User: What surface does this minibinder cover on its target, the flagellar export chaperone FliS from a Chloroflexota bacterium?

Target: MAPVPYYAYARAQATTSSQAELAVLLYRGAVRFAAKARIQLSSRDLEGTHKSLLRAQEVLVELMIGFKPGSDQFSQDLFGLHNYIYERLYEANIRKDVAPLDEALRHLRELLETWESISLPPSARPAAASVVSIDRHC

Starting binder: LEEYRRLLARLHEVYKKLMAKGHMNEAATVARLIAMFESNGKELEAGGTEDEIKELTEFLKSIVELFEKFLANN

Computed backbone of the complex, before any changes:
Amino acid sequence: MAPVPYYAYARAQATTSSQAELAVLLYRGAVRFAAKARIQLSSRDLEGTHKSLLRAQEVLVELMIGFKPGSDQFSQDLFGLHNYIYERLYEANIRKDVAPLDEALRHLRELLETWESISLPPSARPAAASVVSIDRHC
Amino acid sequence: LEEYRRLLARLHEVYKKLMAKGHMNEAATVARLIAMFESNGKELEAGGTEDEIKELTEFLKSIVELFEKFLANN
Repeated sequence: MAPVPYYAYARAQATTSSQAELAVLLYRGAVRFAAKARIQLSSRDLEGTHKSLLRAQEVLVELMIGFKPGSDQFSQDLFGLHNYIYERLYEANIRKDVAPLDEALRHLRELLETWESISLPPSARPAAASVVSIDRHC
Repeated sequence: LEEYRRLLARLHEVYKKLMAKGHMNEAATVARLIAMFESNGKELEAGGTEDEIKELTEFLKSIVELFEKFLANN
């Protein structure tokens, strides 16, 4: 389960709904490519593993460019997490090792869940939206 | 593969519109995504499976629709 700081920080970052929607799509793509690589690695398809992990790494680069670190702690923490996941995917590809791949998948799935909950339309969210301070609809 | 190429052409049009409207951050993001999908498209043409083509086409379609929606609202 992702730490509470990630959820709160992701929610604050989603002040632009299109940016949050893009993040969901990027995390979903990364999960799909890494999960495909996991299956390919189990079946000893090393060329397929290589291609799928490179695609996942490309998506992580997009996430790191899109969420570049600023002076605030949230942006630095998110960038650090993305960089860590990138390193895990890189290590998995170089060593053809399931362990770092599973670790990267765990983080990516947690991030995807977090960003999906933020990107839901207000009507699809639980009634108690916790951070709607300027919206009288609370 | 034909749908992939059409979607990629739509993404190029999205880029042009983002530049024209001054959405520079979004345009830069789309430019990088175009480069990624063009590279992946070459791999698909060289020997992509139907499953790989379908996966990448769906991913690309979602990206295109997101930015087309952004342009409609901004």

Model: Its second and third helices cover a helical face of FliS. There the target's nonpolar L22, L25, F33 and V59 lie among charged residues, including E21, R32, K36, R55, E58 and E62. Every structure and outcome here is a computational prediction, with no assay behind it.

User: Does D51→S + L66→H enhance affinity over the starting binder?

Model: Yes, predicted affinity is enhanced, and this becomes the parent sequence. Both changes are in the third helix. Binder D51 only grazes target K36, whereas serine hydrogen-bonds to it. Binder H66 keeps leucine's packing against target E21, L22 and L25, and adds packing and a hydrogen bond with target S18. Either change could be responsible.

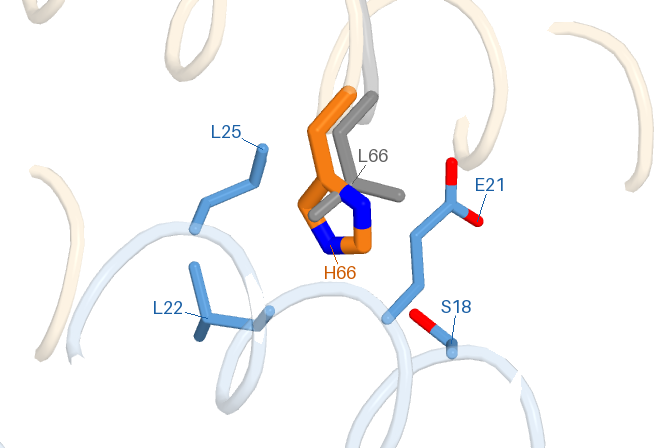
L66→H beside target S18, E21, L22 and L25, with the old side chain gray, the new one orange and the target's residues blue. The close-ups each come from a single predicted structure, whose polar contacts are dashed; the text follows the consensus of the predictions, so the two can differ.

User: Should I63→Y be considered a downgrade from the parent sequence?

Model: Yes, a large predicted downgrade. Binder I63 rests against target L25, and with tyrosine there the binder cannot be placed reliably. The longer, hydroxyl-tipped ring may not fit this nonpolar spot.

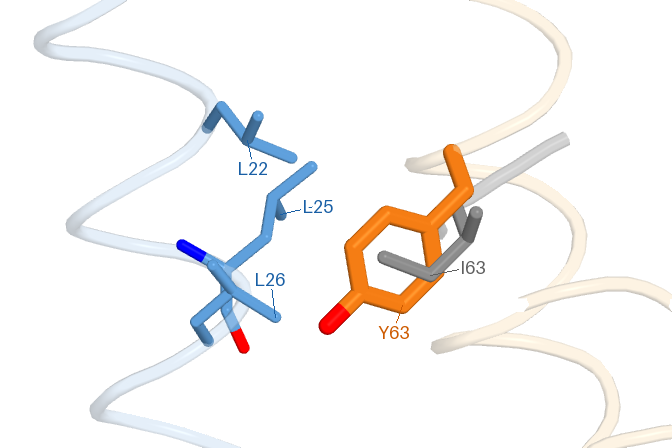
I63→Y with target L22, L25 and L26.

User: What would you expect L33→Q + F70→N to do to binding strength?

Model: Probably weaken it greatly. In the binder's second helix, Q33 hydrogen-bonds to target E62, where leucine packs. Near the binder's end, N70 hardly reaches target S18, which phenylalanine lies against, and binder H66 loses its hydrogen bond to S18. The new polar contact apparently cannot repay these losses.

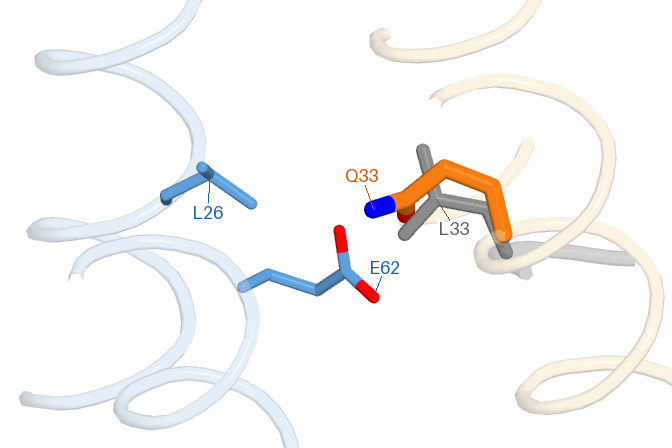
L33→Q with target L26 and E62.

User: Is F59→V favourable or unfavourable for binding?

Model: Strongly unfavourable, by prediction. Binder F59 lies over target G29, F33 and V59, and the valine variant has no dependable docked position. Glycine's lack of a side chain leaves room for a ring, and valine is probably too short to fill it.

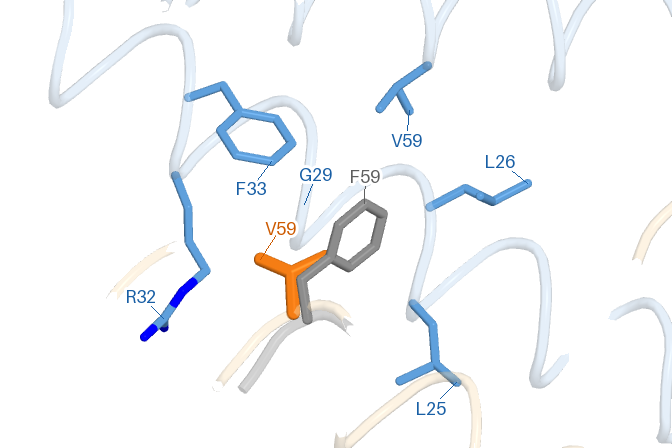
F59→V with target L25, L26, G29, R32, F33 and V59.

User: Does N40→S give better affinity than the parent sequence has?

Model: No, poorer predicted affinity. Binder N40, in the second helix, packs against target R55 and hydrogen-bonds to it. The shorter serine scarcely reaches that arginine, which likely explains the drop. Binder S51 also loses its hydrogen bond to target K36.

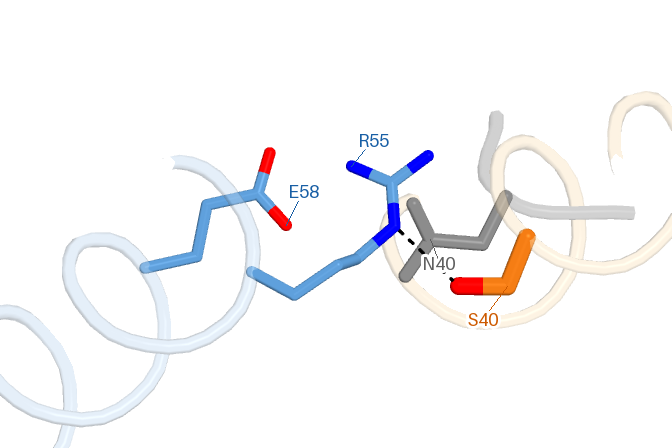
N40→S with target R55 and E58.

User: Is E58→Y + H66→N a gain or a loss for binding?

Model: A predicted loss. Binder Y58 leans on target R32 but lacks glutamate's charge, so their salt bridge goes. Binder N66 keeps only target L25, giving up histidine's contacts with S18, E21 and L22. The bridge from binder E52 to target R55 also disappears, so the cost may be shared.

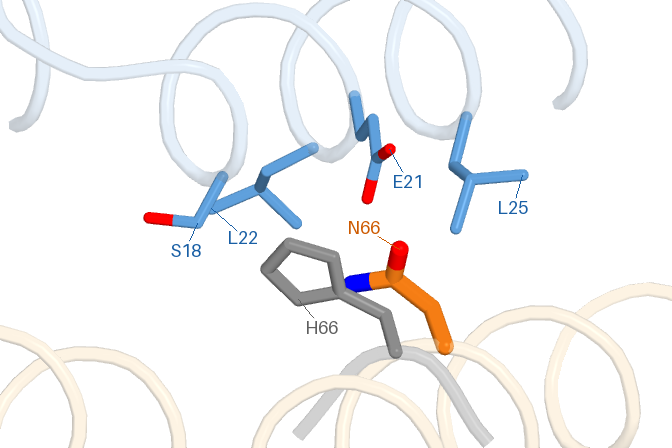
H66→N with target S18, E21, L22 and L25.

User: Does N40→W show enhanced affinity over the parent sequence?

Model: Yes, enhanced in the prediction, and it is carried forward. Tryptophan gives up asparagine's hydrogen bond to target R55 but still packs there, reaches target F33 and hydrogen-bonds to target E58. Its broad ring and NH donor seem suited to this mix of aromatic and charged neighbours. The gain comes despite binder S51 losing its bond to target K36.

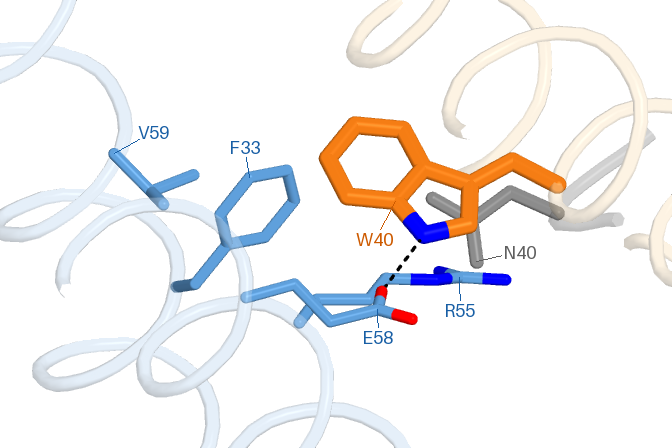
N40→W with target F33, R55, E58 and V59.

User: Would L56→F + F67→L + K69→E + F70→L count as a downgrade?

Model: Yes, a steep one in the modelling. Binder F56 adds target R55 to leucine's contact with F33, and binder L70 still meets target S18. But binder L67 nearly loses target L22, and the charge reversal at binder position 69 removes the salt bridge to target E21. Binder H66 also stops packing on target S18 and L22, and binder E52 loses its bridge to target R55. New contacts elsewhere evidently do not compensate.

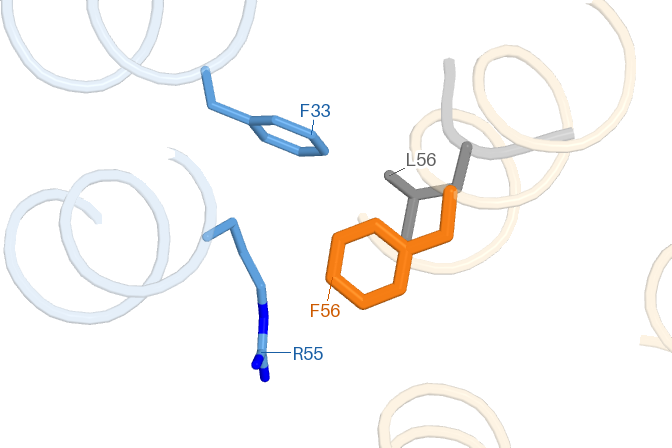
L56→F with target F33 and R55.

User: What should F59→Y + I63→E + H66→F + F67→L do to binding, if anything?

Model: Probably weaken it severely. Binder Y59 trades target V59 for R32, while binder E63 puts a charge against nonpolar target L25. Binder F66 cannot make histidine's hydrogen bonds to target S18, and binder L67 shifts from target L22 to L25. The salt bridge between binder K69 and target E21 goes too. Burying the glutamate could be costly, but this step does not isolate it.

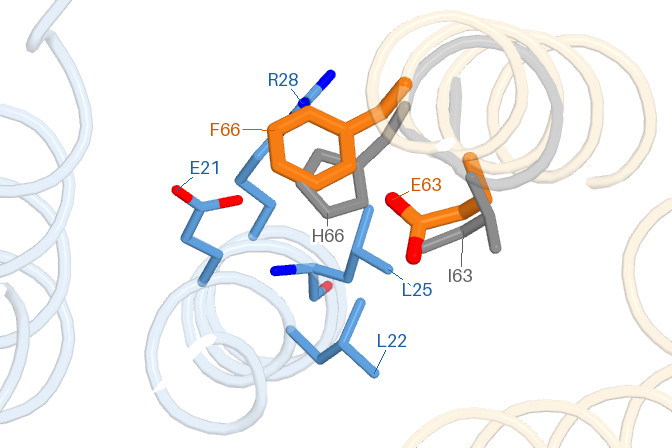
H66→F and I63→E with target E21, L22, L25 and R28, the old binder laid onto the new pose.

User: Is L56→V favourable or unfavourable?

Model: Neither; it looks neutral in the prediction, and the parent sequence stays. In the binder's third helix, valine keeps leucine's contact with target F33 and also touches target R55. A smaller nonpolar side chain seems sufficient here.

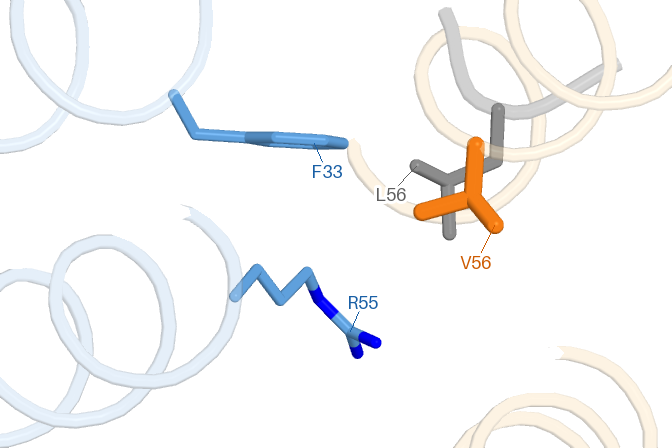
L56→V with target F33 and R55.

User: Does R32→H + F59→Y + F67→I + F70→H give better affinity?

Model: No, far poorer computed affinity. Binder H32 keeps target I65 but loses arginine's salt bridge to target E62. Binder Y59 hydrogen-bonds to the backbone of target L25 while losing target V59, and binder I67 lets go of target L22. Binder H70 stays on target S18 and bonds to target E21, whose bridge to binder K69 vanishes. Again, new hydrogen bonds seem a poor exchange for packing and charge pairs.

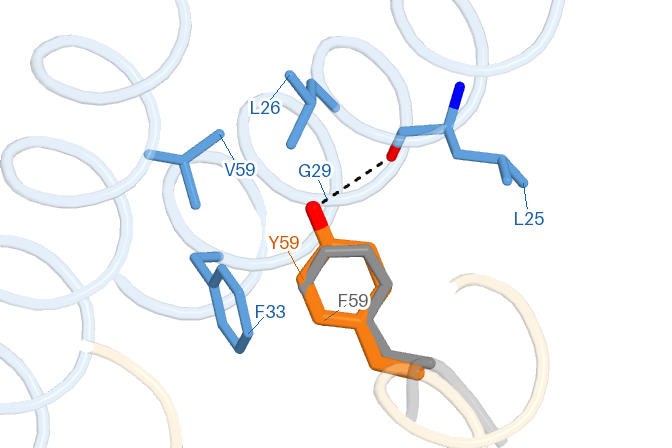
F59→Y with target L25, L26, G29, F33 and V59.

User: In your view, is W40→D + E43→Y + L56→I + I63→W a gain or a loss?

Model: Seemingly a heavy loss, as no convincing complex is predicted. The changes remove the binder's ring against target F33 and R55 and an acid paired with R55, reshape another F33 contact, and put a bulky ring by target L25. Crowding at binder position 63 would fit the earlier tyrosine result, though there are no reliable new contacts to judge from.

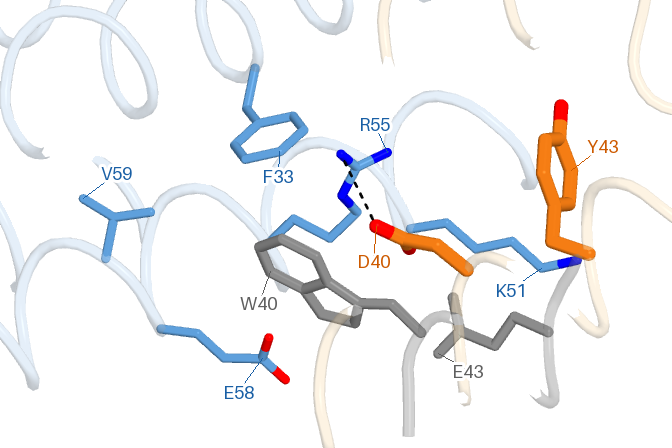
W40→D and E43→Y with target F33, K51, R55, E58 and V59.

User: Does L1→M + E43→D + E55→D + L56→V enhance affinity?

Model: Yes, predicted affinity rises, making this the parent sequence. Binder D55 keeps glutamate's salt bridge to target K36 and adds one to target R32. Binder D43 still pairs with target R55, binder V56 touches target F33 and R55, and the binder's first residue remains without a lasting contact. Binder S51 also regains its bond to target K36. Since L56→V alone looks neutral, the aspartate linking neighbouring positive charges is a plausible, unproven source of the gain.

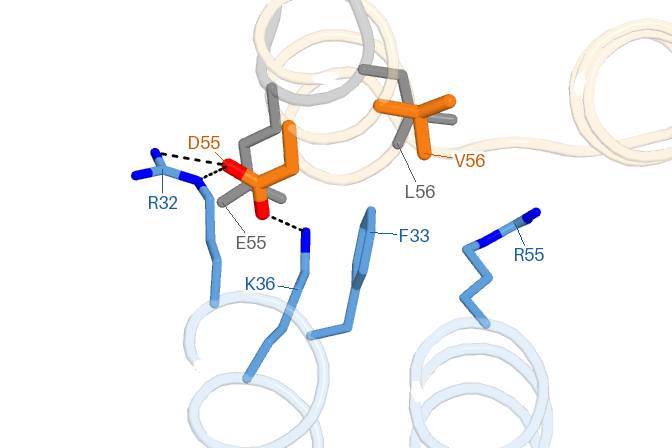
E55→D and L56→V with target R32, F33, K36 and R55.

User: Is E52→Q + E58→K + F67→L + F70→L a downgrade from the parent sequence?

Model: Yes, a major predicted downgrade. Neutral binder Q52 loses glutamate's salt bridges to target K51 and R55. Binder K58 brings a positive charge close to target R32, probably turning attraction into repulsion. Binder L67 loses target L22, and the closer contact of binder L70 with target S18 does not appear to make up for all this.

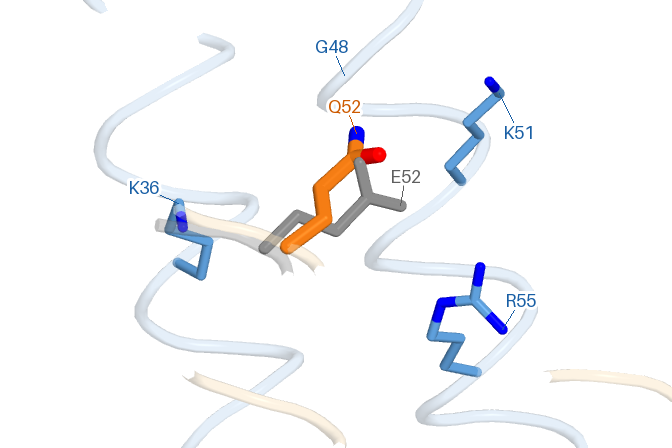
E52→Q with target K36, G48, K51 and R55.

User: What do you expect from L33→H + M36→H + V56→Q + S62→Y?

Model: Probably much weaker binding, with no trustworthy pose. Polar side chains replace the binder's nonpolar contacts with target E62, E58, F33 and R55, and a large ring replaces the small serine against target L25. Lost packing and crowding are both possible causes.

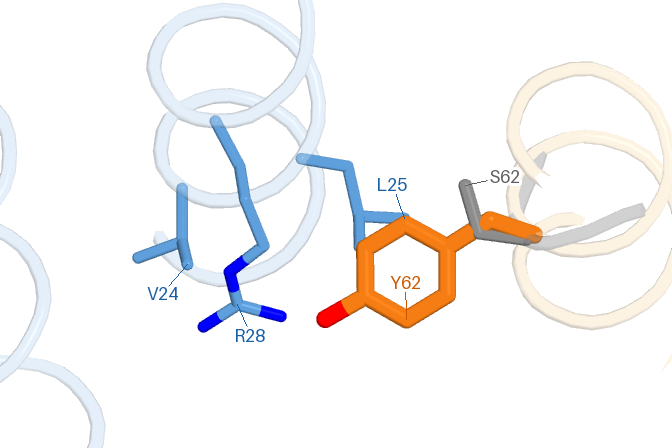
S62→Y with target V24, L25 and R28, the variant laid onto the earlier design's pose.

User: Is W40→Y + D43→E favourable or unfavourable for binding?

Model: Unfavourable, the predictions say. Binder Y40 keeps tryptophan's packing on target F33 and R55 and its hydrogen bond to target E58, and adds a bond to the R55 backbone. Binder E43 bridges to target R55 as aspartate does. However, neither binder position 40 nor M36 now packs against target E58. The smaller ring may cover this patch less well, though the two changes are not separated.

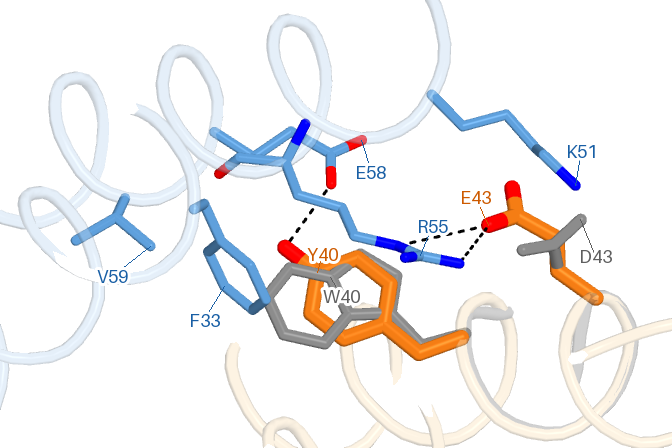
W40→Y and D43→E with target F33, K51, R55, E58 and V59, the old binder laid onto the new pose.

User: Which design comes out best overall?

Model: The one carrying L1→M + N40→W + E43→D + D51→S + E55→D + L56→V + L66→H. Its interface is modelled with confidence, and it is predicted to bind far better than the starting binder.

Final binder: MEEYRRLLARLHEVYKKLMAKGHMNEAATVARLIAMFESWGKDLEAGGTESEIKDVTEFLKSIVEHFEKFLANN

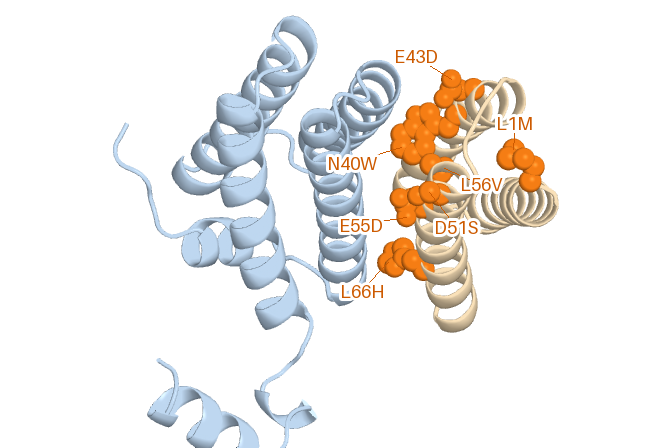
The whole final complex, with the target pale blue, the binder pale orange and the side chains that differ from the start as orange spheres.

User: What does this target want from a binder?

Model: The predictions favour a fitted nonpolar centre: binder F59 over target L26, G29, F33 and V59, and binder I63 against target L25. They also favour tryptophan at binder position 40, spanning target F33, R55 and E58. Leucine or valine serves at binder position 56.

The remaining preferences rest largely on combined changes and are less certain. The best design has binder H66 and F67 covering the area around target L22, and binder L33 and M36 packing on target E62 and E58. Opposite charges line the rim: acids at binder positions 43, 52, 55 and 58 face target R32, K36, K51 and R55, while binder R32 and K69 meet target E62 and E21.

The predictions argue against shrinking binder positions 40 or 59, putting large rings at 63, removing or reversing the rim's charges, and giving up packing for an extra hydrogen bond.